Researcher: The target is a bacterial UspA domain protein: MTIVVAYVPRPEGHAALDKGIAMAKESGERLVVVNASPGGPHDDTTMIDGSELERLEQRLVDEAVPGEVKQFVRGNSAVNEIYALIEKENASLLIIGLRKRSAVGKLLLGSVAQELLLNVSCPVLAVKAG

The starting design is a 91-residue minibinder: MSKELRKKLKEFVKKHKDEDVNIALIDTPPKELELDEDPPYEYAEIKKGEFPPVNLENPEDFAKILKLKSKKAVKEFEKTFGVELEVKKLN

Here is the predicted structure of the unmutated complex.
Amino acid sequence: MTIVVAYVPRPEGHAALDKGIAMAKESGERLVVVNASPGGPHDDTTMIDGSELERLEQRLVDEAVPGEVKQFVRGNSAVNEIYALIEKENASLLIIGLRKRSAVGKLLLGSVAQELLLNVSCPVLAVKAG
Amino acid sequence: MSKELRKKLKEFVKKHKDEDVNIALIDTPPKELELDEDPPYEYAEIKKGEFPPVNLENPEDFAKILKLKSKKAVKEFEKTFGVELEVKKLN
């Protein structure tokens, strides 16, 4: 079975990745790290560059976790790519990060996360930055 | 959350896929969580019983959101996992 992490280059993405790595090491499962834009050119801050992609791949090697890092840059299709990945990998868990709202300090489960909850074929774990 | 439990949860979700069922575990107190939009689903919180990795003595430390729209699926979940659920709507 496979654990899937929806990664963004923010503290909550780091927390989701850390949790995914720890769980994959404990269970011996494969870890697939996915970086996917929710859409539009204004979401460039959620995408990783080539050097960060290499660092993530190296981390899986260093941690001795079997898996891969994938990046999906197609806007509205990003959610569908995640659905397809979860089916293809026979995923046991999807891990996502909770994003803090800047003005009120509450944690936000956004519309993309809610759509994932409706449509993925496995349980979801949402984590916050520490 | 153990590998054995994730396998059991996945089998439950797969069995009820036509009933718009899923399970989310959220690492924050429910009162600190905000939804961007009103969800098109009801959710359930675990009211009683141990469910991973949860000791119910500190339920306020994190939320468990179970998307369970079917009364049948709620009852089957309670029976399968040995818990009591309280069905809620986020709004």

How does it sit?

Modeller: All structures and outcomes here are computed, not measured. The binder's first strand pairs with the target's backbone at V124 and A126. Its first helix lies against target M23, L93 and P123, and a long loop follows target L107 to L109 before reaching the helix bearing Q114 and L118.

Researcher: Is the L9I, N22D, D36P mutant a worse binder than this starting template? Binder L9 touches target P123, while binder N22 hydrogen-bonds to the target backbone at L117 and C122, and binder D36 at L109.

Modeller: Yes, it is predicted to be far worse, with no reliable pose. Proline lacks a backbone NH and may disturb the loop's pairing, though any of the swaps could be responsible.

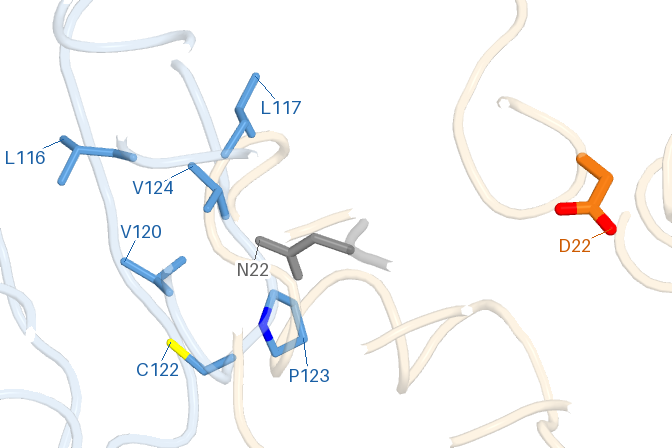
N22D overlaid on the earlier pose near target L117 and C122, with the old side chain gray, the new orange and target residues blue. In every panel, a dashed line is a polar contact in that particular model; only those that persist from model to model count as bonds in the text.

Researcher: Do I23M, L25V and L35F disrupt association? Binder I23 and L25 pair with the target strand, and loop residue L35 rests against target L109 and Q114.

Modeller: Yes, predicted association is badly disrupted, and placement is uncertain. The swaps are all hydrophobic, so shape may be the problem.

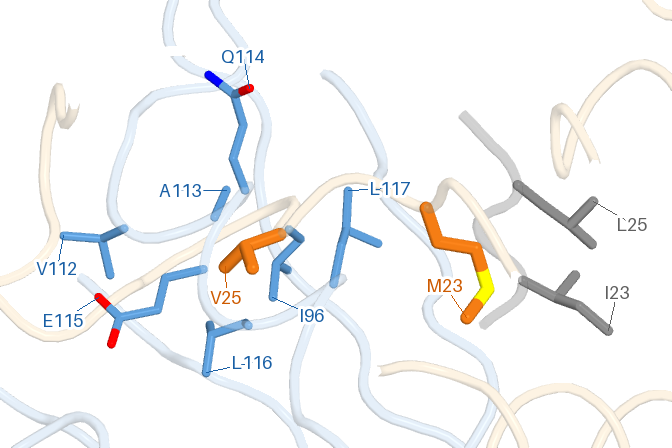
L25V and I23M overlaid on the earlier pose, with target I96, Q114 and L117.

Researcher: Would K7I, D36W and P40L make a stronger or weaker binder? The old residues touch target M1, L108 to G110, and L118, respectively.

Modeller: Much weaker, as modelled, without a dependable pose. Adding a bulky ring and removing a proline might reshape the loop.

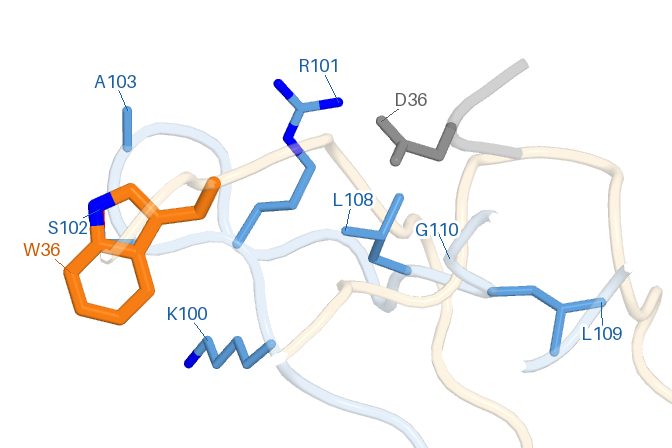
D36W overlaid on the earlier pose beside target R101, L108 and L109.

Researcher: Would K10L, Y41F and E76D loosen the hold? Binder K10 hydrogen-bonds to target N90 and A91, binder Y41 touches target L118, and E76, in the binder's second helix, has no steady contact.

Modeller: No, the predicted hold tightens, and this becomes the template. Binder L10 nestles against target S92, C122 and P123, while F41 reaches target L117 as well as L118. Binder D76 stays unengaged, but V13 and D27 gain contacts with target P123 and V127, respectively. Better hydrophobic packing probably helps, though no swap is isolated.

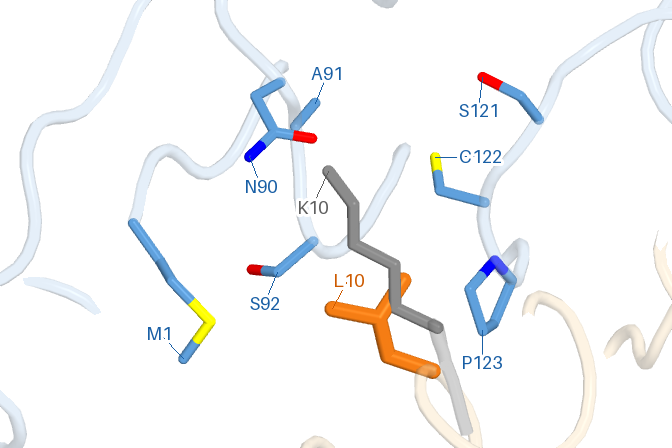
K10L beside target S92, C122 and P123.

Researcher: How would you classify the effect of M1R, D27V and L35F on affinity? Binder M1 touches target L93, D27 pairs with target A126, and L35 meets target L109.

Modeller: Strongly affinity-reducing, by prediction, with no trustworthy contacts to explain it. L35F appears in a second poor mutant, which is suggestive but inconclusive.

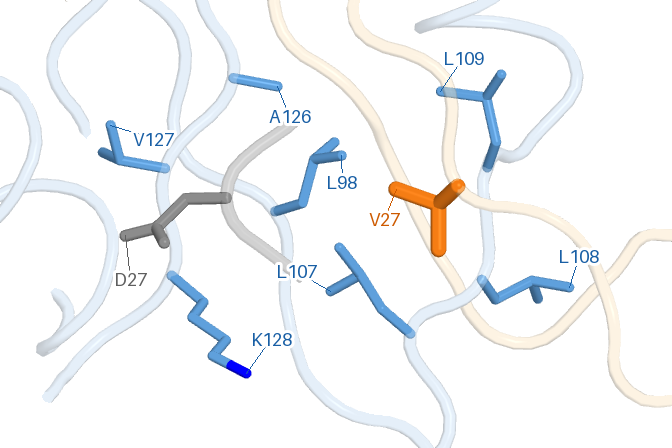
D27V overlaid on the earlier pose near target A126, V127 and K128.

Researcher: Do K31T and E37W strengthen binding? In the binder's loop, K31 only grazes target K106, and E37 brushes target S111 and Q114.

Modeller: No, predicted binding weakens sharply and the pose becomes uncertain. Such faint original contacts don't explain the loss.

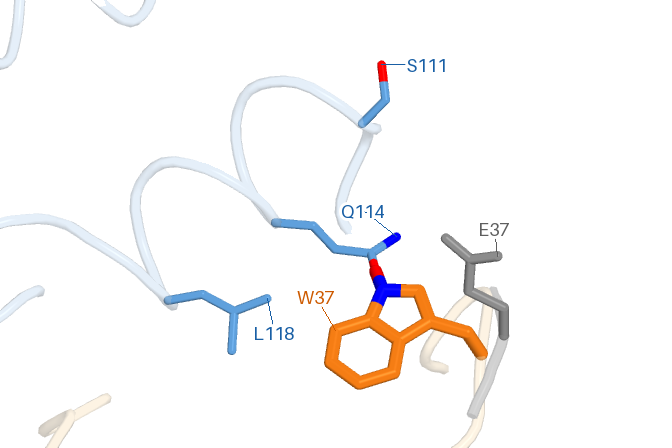
E37W with target S111, Q114 and L118.

Researcher: Is the I65E, K67H mutant worse than the template? On the binder's third strand, I65 skims target L117, while K67 lies against target L118 and hydrogen-bonds to its backbone.

Modeller: Yes, predicted binding is worse. Binder H67 keeps the packing without the bond, E65 has no lasting contact, and F41 loses target L117. A carboxylate may suit this leucine patch poorly, and histidine lacks lysine's reach.

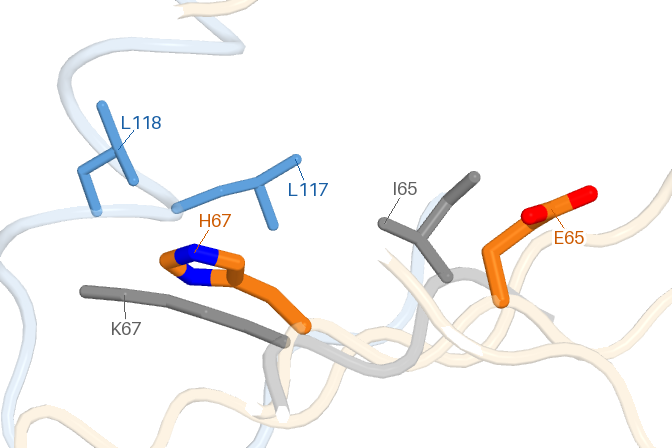
K67H and I65E beside target L117 and L118.

Researcher: Do I23P and A24F disrupt association? In the binder's first strand, I23 pairs with target V124 and A24 touches target L117.

Modeller: Yes, severely in the prediction, which finds no convincing pose. Proline probably breaks the strand pairing, so phenylalanine cannot be judged separately.

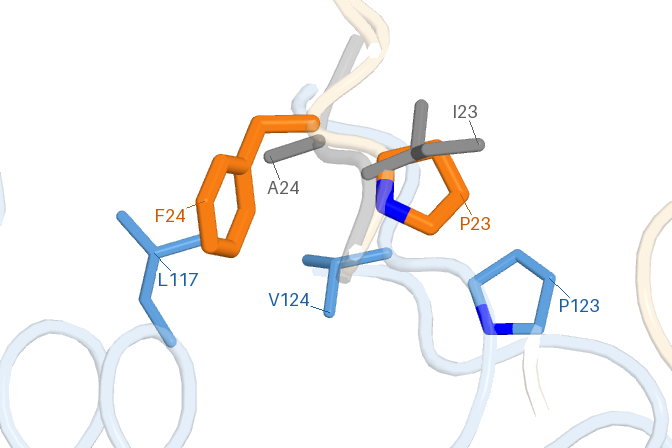
A24F and I23P with target L117, P123 and V124.

Researcher: Stronger or weaker with D27W and E34M? Binder D27 makes backbone bonds with target A126, and binder E34 with target L107 and L109.

Modeller: Far weaker is the expectation, with placement unresolved. Replacing acids with large hydrophobic groups might disturb the loop that presents those bonds.

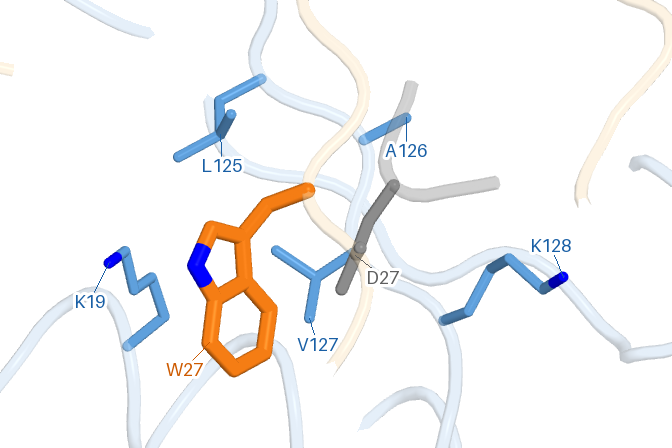
D27W near target K19, A126 and K128.

Researcher: Would I26M, E32W and F41I loosen the hold? Binder I26 touches target A126, E32 pairs with target L107, and F41 covers target L117 and L118.

Modeller: Yes, the modelled hold loosens greatly, leaving no clear pose. Losing the aromatic ring at binder position 41 may contribute.

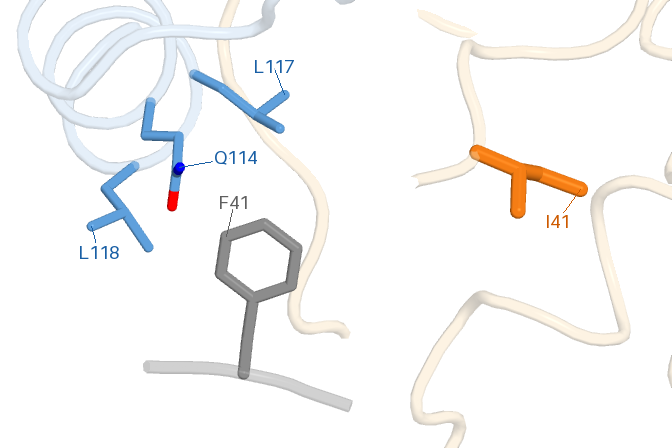
F41I overlaid on the earlier pose by target Q114, L117 and L118.

Researcher: Is the A24L, P39L mutant affinity-enhancing, affinity-reducing or neutral? Binder A24 meets target L117, and loop residue P39 just reaches target Q114.

Modeller: Affinity-enhancing, as predicted, and it becomes the template. Binder L24 spans target L109, L117 and V124, and L39 rests on target Q114. Leucine plausibly fills hydrophobic space that alanine leaves empty, although either swap could matter. The gain comes despite the loop losing its backbone bonds to target L109.

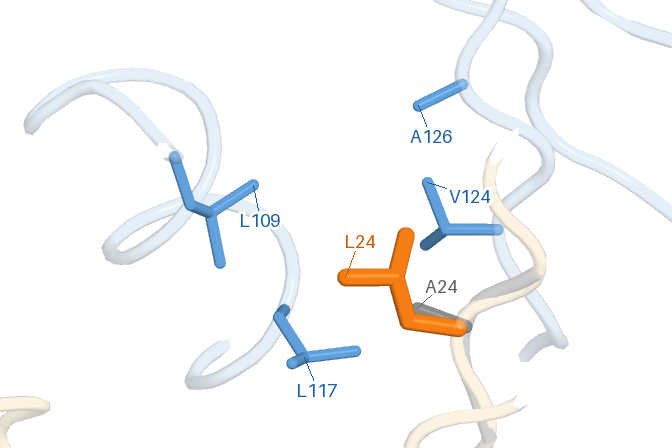
A24L among target L109, L117 and V124.

Researcher: Do N22E, F41Y and K67F give stronger binding? Binder N22 bonds to the target backbone at V120 and C122, F41 touches target L117 and L118, and K67 also meets target L118.

Modeller: No, computed binding weakens. Binder E22 lies against both leucines without those bonds, Y41 disengages, and F67 shifts to target L117. Asparagine's amide can donate hydrogen bonds that a carboxylate cannot, which may also bear on the earlier N22D mutant.

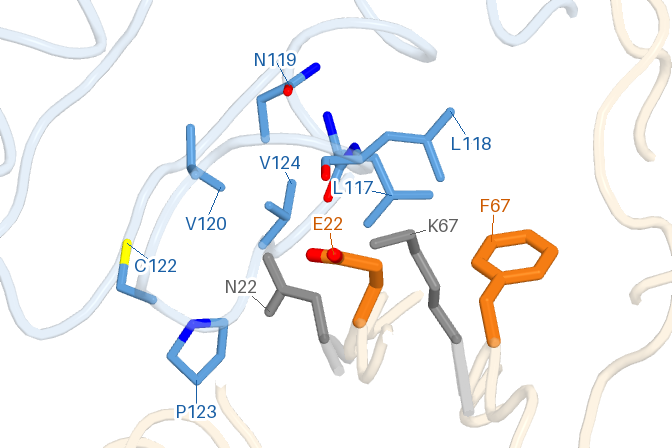
N22E and K67F near target L117, L118, V120 and C122.

Researcher: Is the I26V, D27P, V87P mutant worse? Binder I26 grazes target L98 and A126, D27 pairs with target A126, and V87, on the binder's fourth strand, has no steady contact.

Modeller: Yes, predicted binding is far worse, without a credible pose. Prolines could disrupt both the pairing and the binder's own sheet.

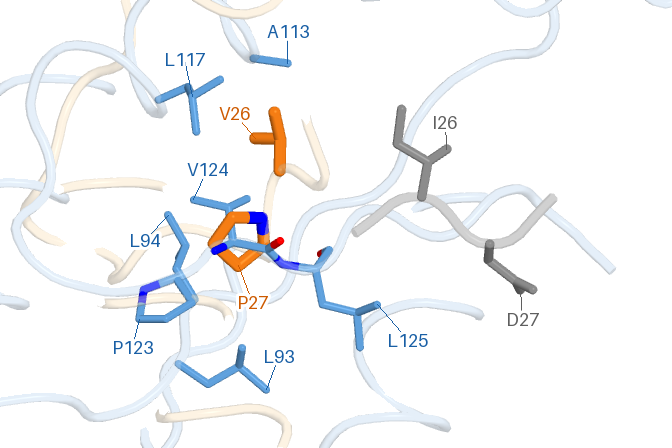
D27P and I26V overlaid on the earlier pose, with target P123, V124 and L125.

Researcher: Do D36E, F51L and K64I disrupt association? None of the old residues consistently touches the target in this template.

Modeller: No, predicted association improves, making this the template. Binder E36 pairs with the backbone of target L107 and leans on target L108, while binder T28 gains a hydrogen bond to target K128. The loop may sit better, though binder L51 and I64, still without steady contacts, could act indirectly.

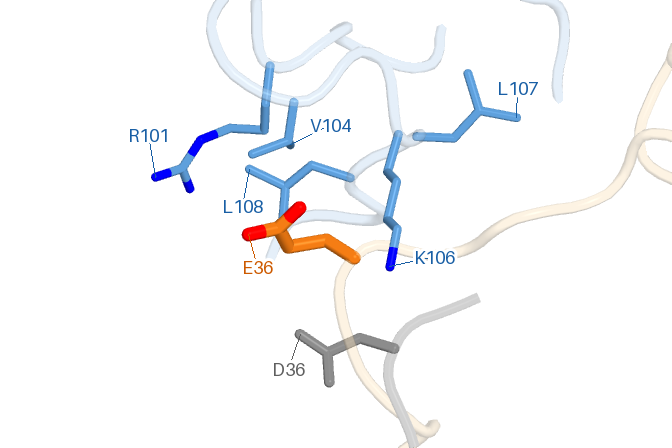
D36E near target K106, L107 and L108, with the old binder overlaid on the new pose.

Researcher: Would I26L, T28D and E34D bind more strongly or weakly? Binder I26 has only glancing contacts, T28 bonds to target K128, and E34 touches target K106 and pairs with target L107.

Modeller: More weakly, as computed. Binder L26 meets target L107 and D28 forms a salt bridge with target K128, but binder D34 loses its pairing and N22 its bond to target C122. Those losses may outweigh the added attraction.

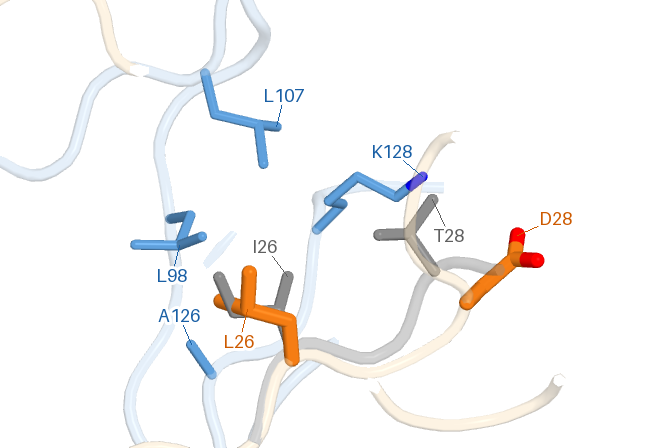
I26L and T28D with target L98, L107, A126 and K128.

Researcher: Would M1L, T28E and F41V loosen the hold? The old residues contact target L93, K128, and the L117 and L118 pair, respectively.

Modeller: Yes, it is predicted to loosen. Binder L1 adds target M23 and E28 forms a salt bridge with target K128, but binder V41 and E36 disengage. Valine is probably too short to replace phenylalanine, though its effect is not isolated.

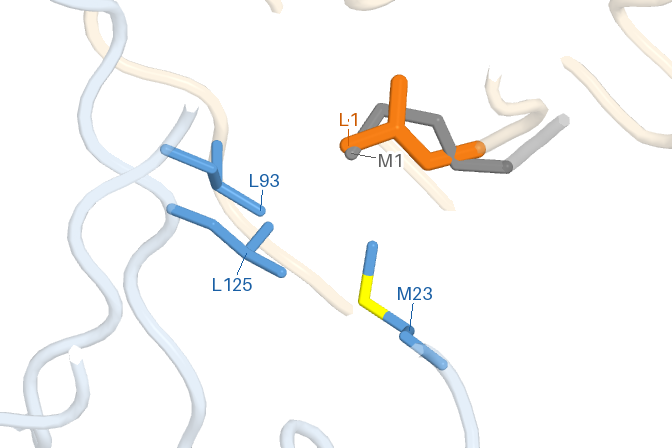
M1L beside target M23, L93 and L125.

Researcher: Which design is best overall?

Modeller: The template carrying K10L, A24L, D36E, P39L, Y41F, F51L, K64I and E76D, which has a confidently modelled interface and is predicted to bind far better than the start: MSKELRKKLLEFVKKHKDEDVNILLIDTPPKELELEEDLPFEYAEIKKGELPPVNLENPEDFAIILKLKSKKAVKDFEKTFGVELEVKKLN

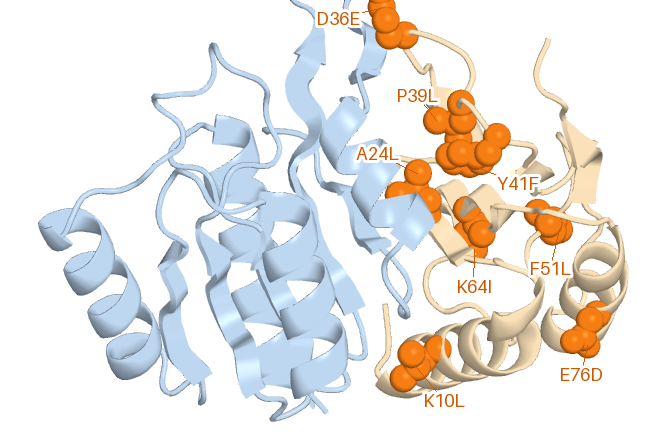
The final complex, with the target pale blue, the binder pale orange and side chains that differ from the start as orange spheres.

Researcher: What does this target want from a binder?

Modeller: The predictions favor backbone pairing from binder positions 23, 25 and 27 to target V124 and A126, and from 34 and 36 to target L107. Around that, they favor fitted hydrophobic groups: binder L10 against target P123, binder L24 among target L109, L117 and V124, and binder F41 over target L117 and L118. The binder's preferred polar residues are N22, bonding to the target backbone, D27 and T28, engaging target K19 and K128, and the long K67 beside target L118.

Since swaps come in groups, individual lessons are tentative. Still, the predictions argue against prolines in the binder's pairing segments, acids at 22, replacing D27 or F41, phenylalanine at 35, tryptophans in the long loop, and gaining a salt bridge at the expense of backbone bonds.